User: A valine stands out in a greasy loop of my target, a Helicobacter protein annotated only as "putative". I have a 68-residue minibinder modelled against that loop.

The target is: MRFALGLAVLLALAGCENKQEKPKESAPPVWHFLDQNHQELQLKGTGESLEILAKASMPALIMILDLSPKNTAYIPLFNHLQAQFKEVHFLALLNKAYTQEQIDNYAKTHKPHFALFNPMDQSPFAVAFKNRAWSLPYFLLYDKQGHLVQTYRGVILEEMLAKDLQDLIETERK

The starting binder is: DDDDDDDSSDDRKLLRVMKSMKKLLKKLERQLGDDEFRKLEGELIDNFKKRFGDDNFDKFLEWDKRNN

Folding the sequences together gives this model.
Amino acid sequence: MRFALGLAVLLALAGCENKQEKPKESAPPVWHFLDQNHQELQLKGTGESLEILAKASMPALIMILDLSPKNTAYIPLFNHLQAQFKEVHFLALLNKAYTQEQIDNYAKTHKPHFALFNPMDQSPFAVAFKNRAWSLPYFLLYDKQGHLVQTYRGVILEEMLAKDLQDLIETERK
Amino acid sequence: DDDDDDDSSDDRKLLRVMKSMKKLLKKLERQLGDDEFRKLEGELIDNFKKRFGDDNFDKFLEWDKRNN
Repeated sequence: MRFALGLAVLLALAGCENKQEKPKESAPPVWHFLDQNHQELQLKGTGESLEILAKASMPALIMILDLSPKNTAYIPLFNHLQAQFKEVHFLALLNKAYTQEQIDNYAKTHKPHFALFNPMDQSPFAVAFKNRAWSLPYFLLYDKQGHLVQTYRGVILEEMLAKDLQDLIETERK
Repeated sequence: DDDDDDDSSDDRKLLRVMKSMKKLLKKLERQLGDDEFRKLEGELIDNFKKRFGDDNFDKFLEWDKRNN
């Protein structure tokens, strides 16, 4: 998806005279998510670039999923990878809005060690995936600079993700 | 505990991946309708080939025929 424009285009012009007293003239769009513990996540960018507000700069693996029973096997997969790779942000984003009760019940049953982030606004992630014909998880891997490195359609082995994460971490050591 | 020498370690890692792949395919086949299973099967095969190569996928097919 090459719709990363939302990030960069905000504003070209406004600040002639100044030093951008508030670089908000183009108030970049921030997407809001809420997890099963009522904790917020704020993201900017989609597709090619990503910024996770108020978080350290590290690689990120995003899993976009729905709560269907077919996807429950990905919960232990994500738990295991998160435990193995402590310097990677693991973000599970729901592909559409669910009620908090649905998310709470799912988390109670399947015990994620990570947040299940419900989109609170019309998120470009949700829009990008609403037309998929199947409910597969979709993975996006971002490097420490926030650039998209790899995408993965649905079915992938934990060993394959672990290999790619290890390779990315080693590459970023320069 | 697991010592990764190049030759025997690589064969052992490949066998583990092949077993994991078979387990996942059987699970998906049982839980999904035929159309969705075929789609996921194709994606998993593509992911395997991308990381382990076509030659190792042929080894998986031979291994699968002999052991399953």

How do they meet?

Reply: Every structure and every effect on binding here comes from computation, not from measurement. That valine is target V155, which forms a hydrophobic patch with I156, L157 and M160. A strand running from Q150 to R153 borders it, as do the charged helix residues E159, K163 and D164. Two binder helices lie across this site. Each mutant is compared with the baseline, the best design up to that point.

User: Does N68S make this a better binder?

Reply: Binder N68 ends the chain and has no lasting contact with the target. No, predicted binding is about the same, so the baseline stays. Serine finds no partner either, and although a few contacts shift elsewhere, this tip probably lies too far away to matter.

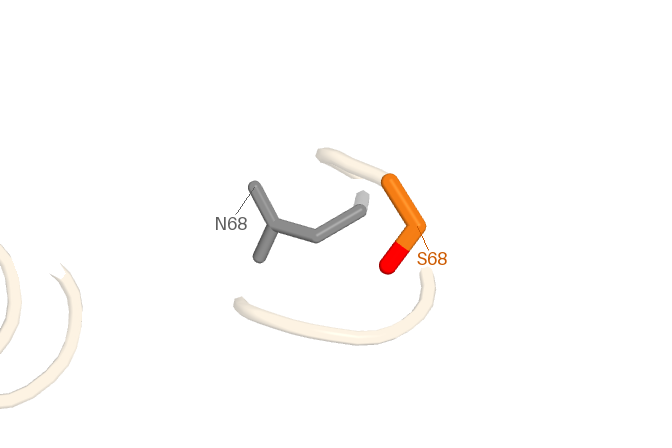
N68S, with no target residue near enough to draw; close-ups show the old side chain in gray, the new in orange and target residues in blue. Only one of the repeated predictions is pictured each time, with dashes for its possible hydrogen bonds; the description keeps to bonds found in a majority of the models.

User: Would L40F+R51M hurt how the binder sticks?

Reply: On binder helix 2, L40 touches target V155, while R51 lies against target Y152 and M160 and forms a salt bridge with D164. No, the pair is predicted to help, and it becomes the baseline. F40 reaches target K70 as well as V155, and M51 meets target M160 and K163. Binder E43 also gains a hold on target G154 and the V155 backbone. These gains may outweigh the lost contacts, including the D164 bridge, but neither mutation can take sole credit.

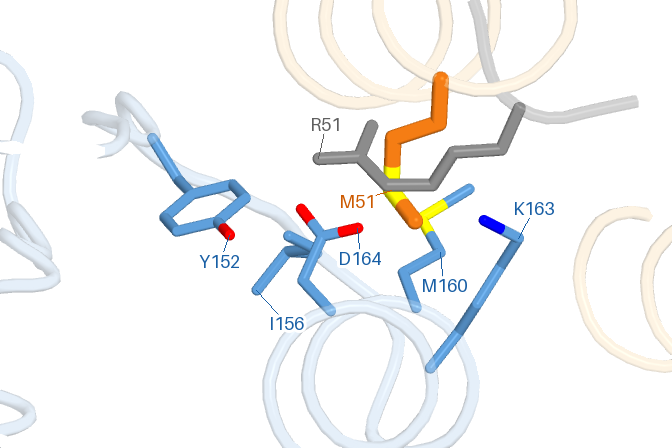
R51M among target Y152, M160, K163 and D164.

User: Is M21W+F40E harmful or helpful to the complex?

Reply: Binder M21, on helix 1, only grazes target L157, and F40 rests on target K70 and V155. The prediction is very harmful. The mutant has no reliable placement, so its contacts are unknown. A charge beside the valine could be costly, as could the bulk of tryptophan.

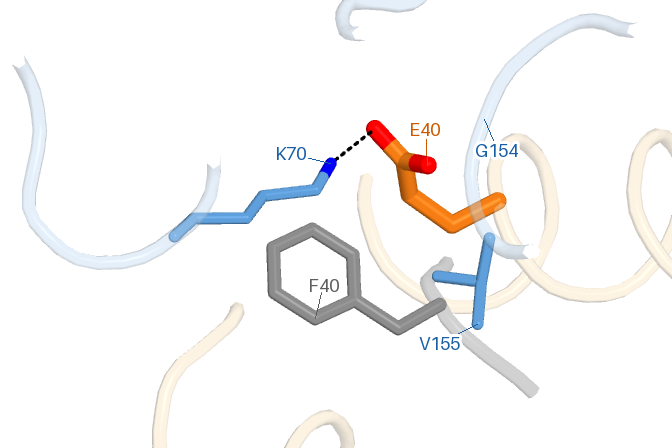
F40E beside target K70, G154 and V155.

User: Does M51T strengthen binding?

Reply: Binder M51 leans on target M160 and K163. Yes, predicted binding is much stronger, and T51 joins the baseline. Threonine keeps both contacts and adds packing and a hydrogen bond with target D164. Its methyl and hydroxyl groups seem well suited to this border between greasy and charged surface.

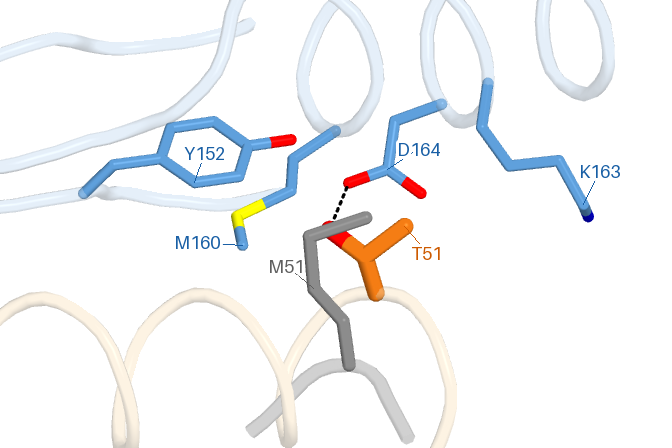
M51T with target Y152, M160, K163 and D164.

User: Does S20R+L24T make it a better binder?

Reply: Both helix 1 residues touch target L157, and S20 also hydrogen-bonds to target E159. No, it is predicted to be a worse one. R20 forms a salt bridge with E159 but leaves L157, which T24 only brushes. Uncovering that leucine probably costs more than the charge pair returns.

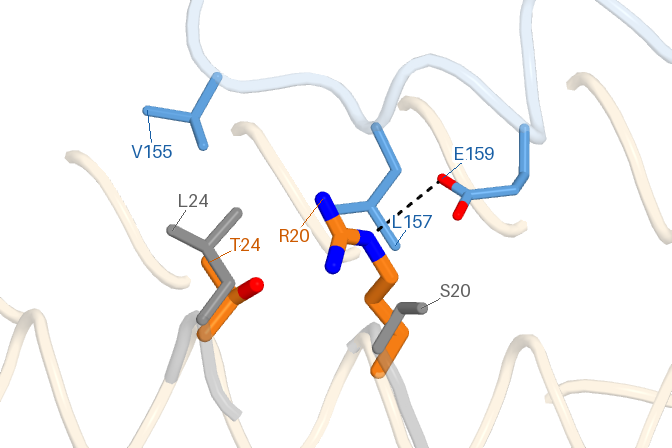
S20R+L24T near target V155, L157 and E159.

User: Would D35K hurt its grip on the target?

Reply: Binder D35, on helix 2, has no regular partner on the target. No, the prediction shows no real effect, and the baseline keeps D35. Lysine has no partner either, which likely explains why reversing the charge is tolerated.

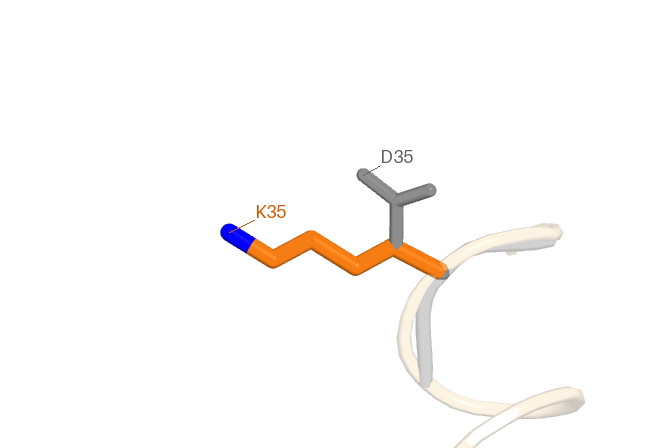
D35K, with no target residue close enough to show.

User: Is T51R+F52Y harmful or helpful?

Reply: Both binder residues contact target M160 and K163, and T51 also bonds to target D164. Very harmful, by the prediction. R51 makes a salt bridge with D164 and a hydrogen bond to the M160 backbone, but neither new residue touches K163, and binder L44 and N47 lose some of their original packing. The larger side chains may unseat helix 2, despite the attractive charge pair.

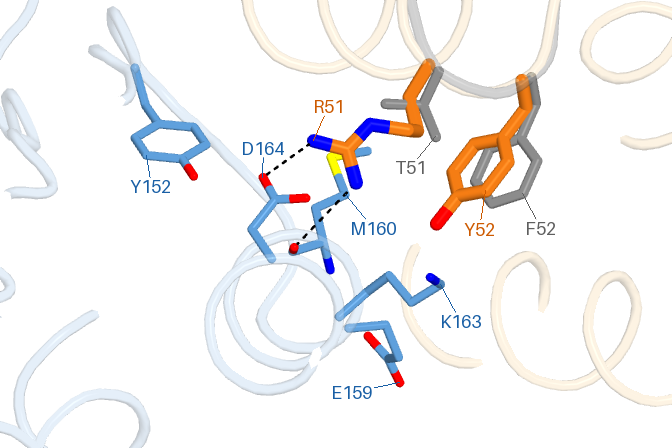
T51R+F52Y with target M160, K163 and D164, the old binder laid onto the new pose.

User: Does S20E+L44Y strengthen binding?

Reply: Binder S20 meets target L157 and E159, while L44, on helix 2, nestles among target V155, I156 and M160. No, modelled binding gets far weaker, and no trustworthy arrangement emerges. Glutamate might repel E159, and tyrosine might be too large and polar for the patch.

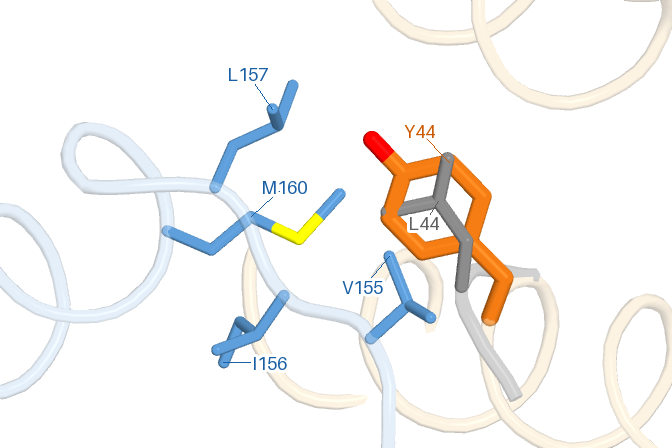
L44Y against target V155, I156, L157 and M160.

User: Does K50Y make a better binder?

Reply: Binder K50, on helix 2, lies along target Q150 and hydrogen-bonds to the T151 backbone. No, the prediction is far worse, leaving the binder's position uncertain. A flexible lysine can presumably reach the strand in a way that a rigid ring cannot.

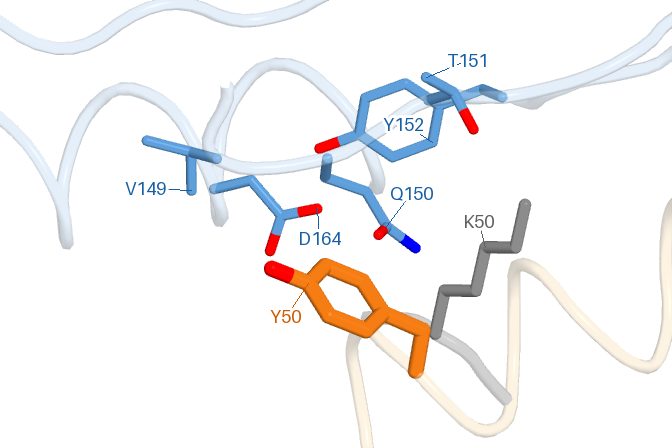
K50Y beside target Q150, T151 and Y152.

User: Would T51E hurt how it sticks?

Reply: Binder T51 touches target M160 and K163 and offers a hydrogen bond to D164. Yes, it is predicted to hurt badly. There is no dependable structure to inspect, but glutamate would replace that hydrogen-bond donor with a negative charge, likely repelling the aspartate.

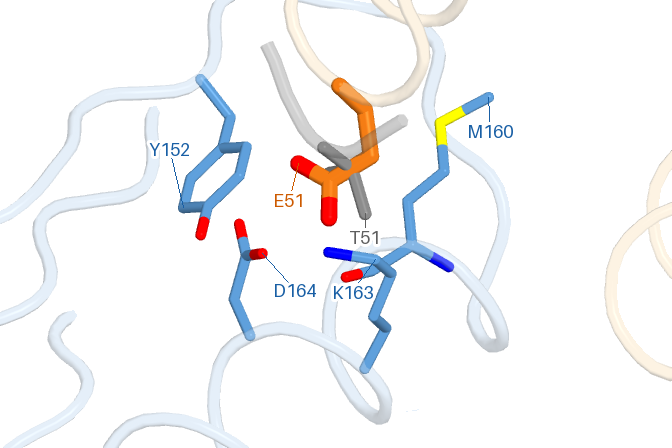
T51E with target Y152, M160, K163 and D164.

User: Is V17K+E43K harmful or helpful to the complex?

Reply: Binder V17, on helix 1, touches target E159. Binder E43, on helix 2, sits over target G154 and bonds to the V155 backbone. The pair is expected to be very harmful, and the mutant cannot be placed with confidence. Losing that backbone bond is a plausible cause, though V17K may contribute.

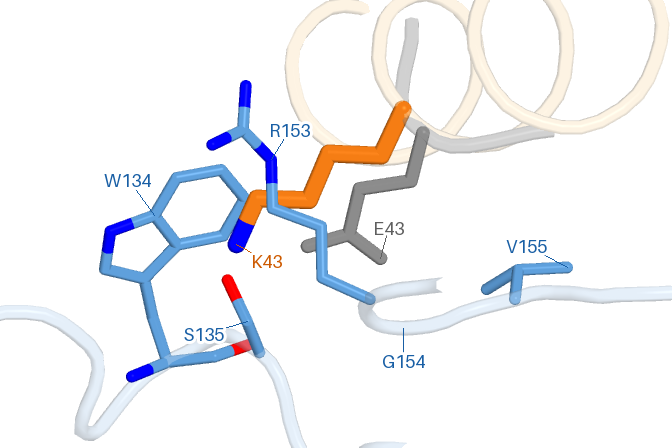
E43K near target W134, G154 and V155, the mutant laid onto the earlier design's pose.

User: Does L28I+N47R strengthen binding?

Reply: Binder L28, on helix 1, skims target V155. Binder N47, on helix 2, touches target Y152 and I156 and hydrogen-bonds to the backbone of R153 and V155. No, predicted binding is much weaker. The binder shifts, I28 has no stable contact, and R47 bonds to target Q150 while lying against Y152 and M160. Asparagine's short amide can both donate and accept hydrogen bonds, a fit to the backbone that arginine probably cannot copy.

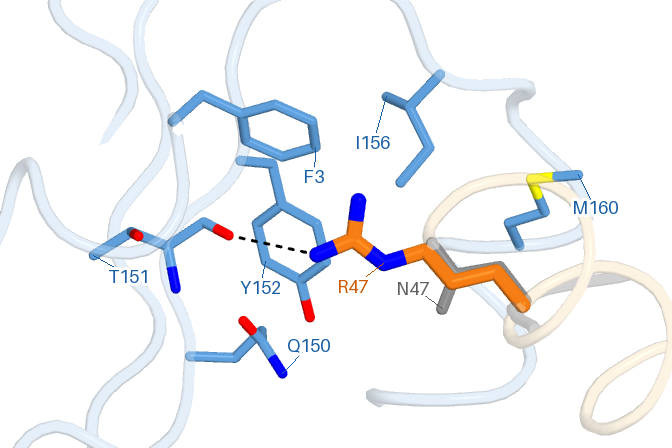
N47R with target Q150, Y152, I156 and M160, the old binder laid onto the new pose.

User: Does L28N+L44F make it a better binder?

Reply: Binder L28 is at the fringe of target V155, and L44 covers target V155, I156 and M160. No, a far worse one is predicted. N28 holds nothing, and F44 trades I156 for L157. Binder S20 and E43 lose their hydrogen bonds, and L24 comes off target L157, suggesting that the ring props the surfaces apart.

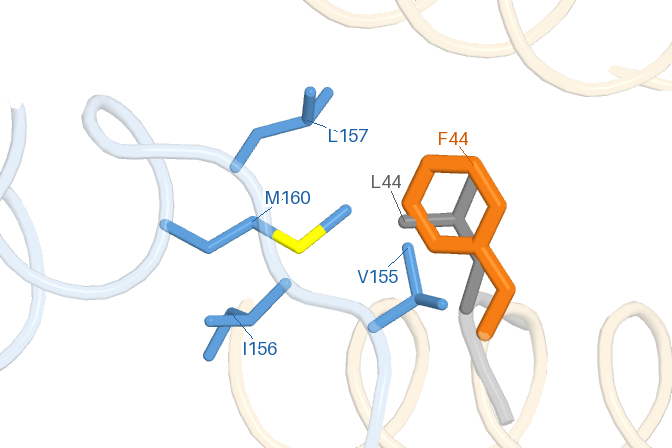
L44F against target V155, I156, L157 and M160.

User: Would L44I+F52L hurt its hold?

Reply: Binder L44 occupies the middle of the hydrophobic patch, and F52 rests on target M160 and K163. Yes, the computed loss is large, with no convincing bound position. Both replacements are hydrophobic, so shape is the likely issue: isoleucine branches closer to the backbone, and leucine covers less than phenylalanine. Either could be responsible.

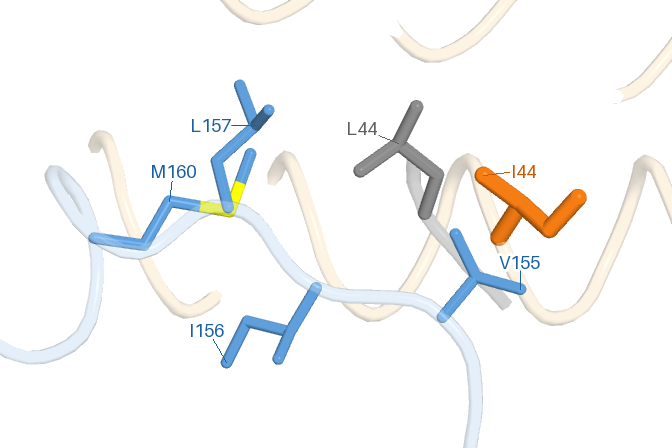
L44I near target V155, I156 and M160, the mutant laid onto the earlier design's pose.

User: Is E43L harmful or helpful?

Reply: Binder E43 contacts target G154 and the V155 backbone. The mutation is predicted to be very harmful. Leucine touches target R153 instead. Binder L24 and L28 gain packing on V155, but that apparently cannot replace the hydrogen bond.

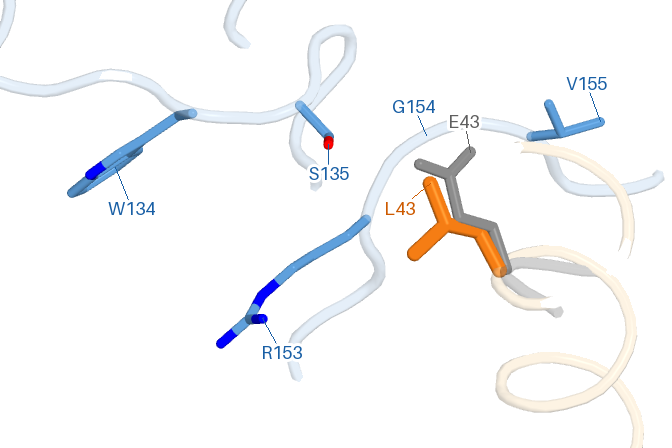
E43L beside target R153, G154 and V155.

User: Does E43M strengthen binding?

Reply: This replaces the same glutamate, with its bond to the target V155 backbone. No, computed binding is far weaker. Methionine settles against target W134. It has length and flexibility, so the missing ingredient is probably glutamate's strong hydrogen-bond acceptor.

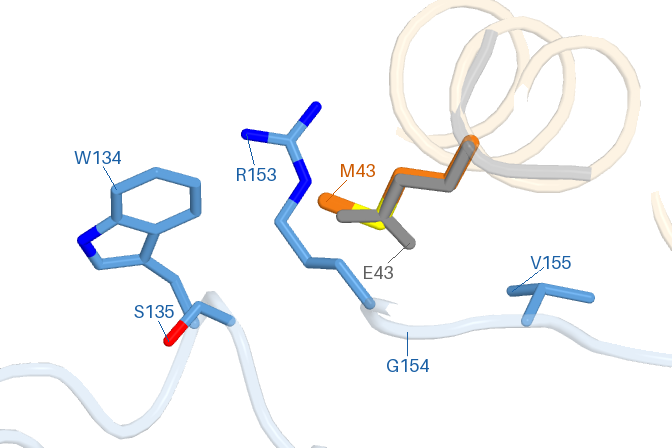
E43M beside target W134, G154 and V155.

User: Does S20R+L32Y make a better binder?

Reply: Binder S20 touches target L157 and bonds to E159, while L32, in the loop between the binder's helices, has no persistent contact. Yes, predicted binding improves, and this becomes the baseline. R20 lies against L157 and E159 and forms a salt bridge with the latter. Y32 has no steady partner, so contacts cannot explain any part it plays. The contrast with S20R+L24T suggests that arginine works when L24 remains, though no mutant tests it alone.

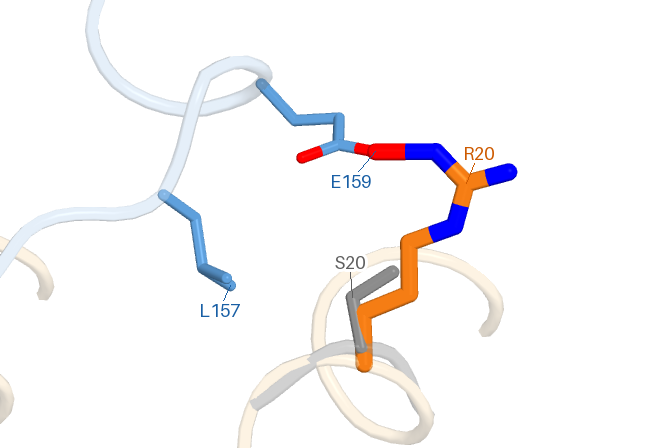
S20R with target L157 and E159.

User: Which design is best overall?

Reply: The one carrying S20R+L32Y+L40F+R51T, which is predicted to bind far better than the start and has a confidently modelled interface.

Its sequence is: DDDDDDDSSDDRKLLRVMKRMKKLLKKLERQYGDDEFRKFEGELIDNFKKTFGDDNFDKFLEWDKRNN

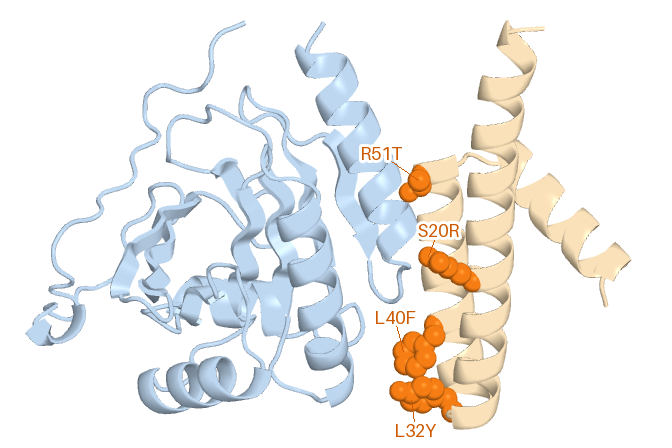
The final complex, with the target pale blue, the binder pale orange and side chains that differ from the start as orange spheres.

User: What does this target want from a binder?

Reply: The predictions favor a closely fitted hydrophobic center ringed by hydrogen bonds, mostly from helix 2. Binder L44 sits in the middle, with F40 on target V155, F48 on target M160, F52 on target K163 and L24 on target L157.

Around them, the predictions favor polar side chains that reach the target's backbone: glutamate at binder position 43 for V155, asparagine at 47 for R153 and V155, and lysine at 50 for T151. Position 51 does best with a compact threonine facing target D164, and arginine at 20 can pair with target E159. Single mutations support the choices at 43, 50 and 51, while the rest are inferred from paired mutations or contacts.

They argue against greasy replacements at binder position 43, tyrosine at 50 and glutamate at 51. Less certainly, they also disfavor rings or isoleucine at 44, arginine at 47, threonine at 24 and acids at 20 or 40.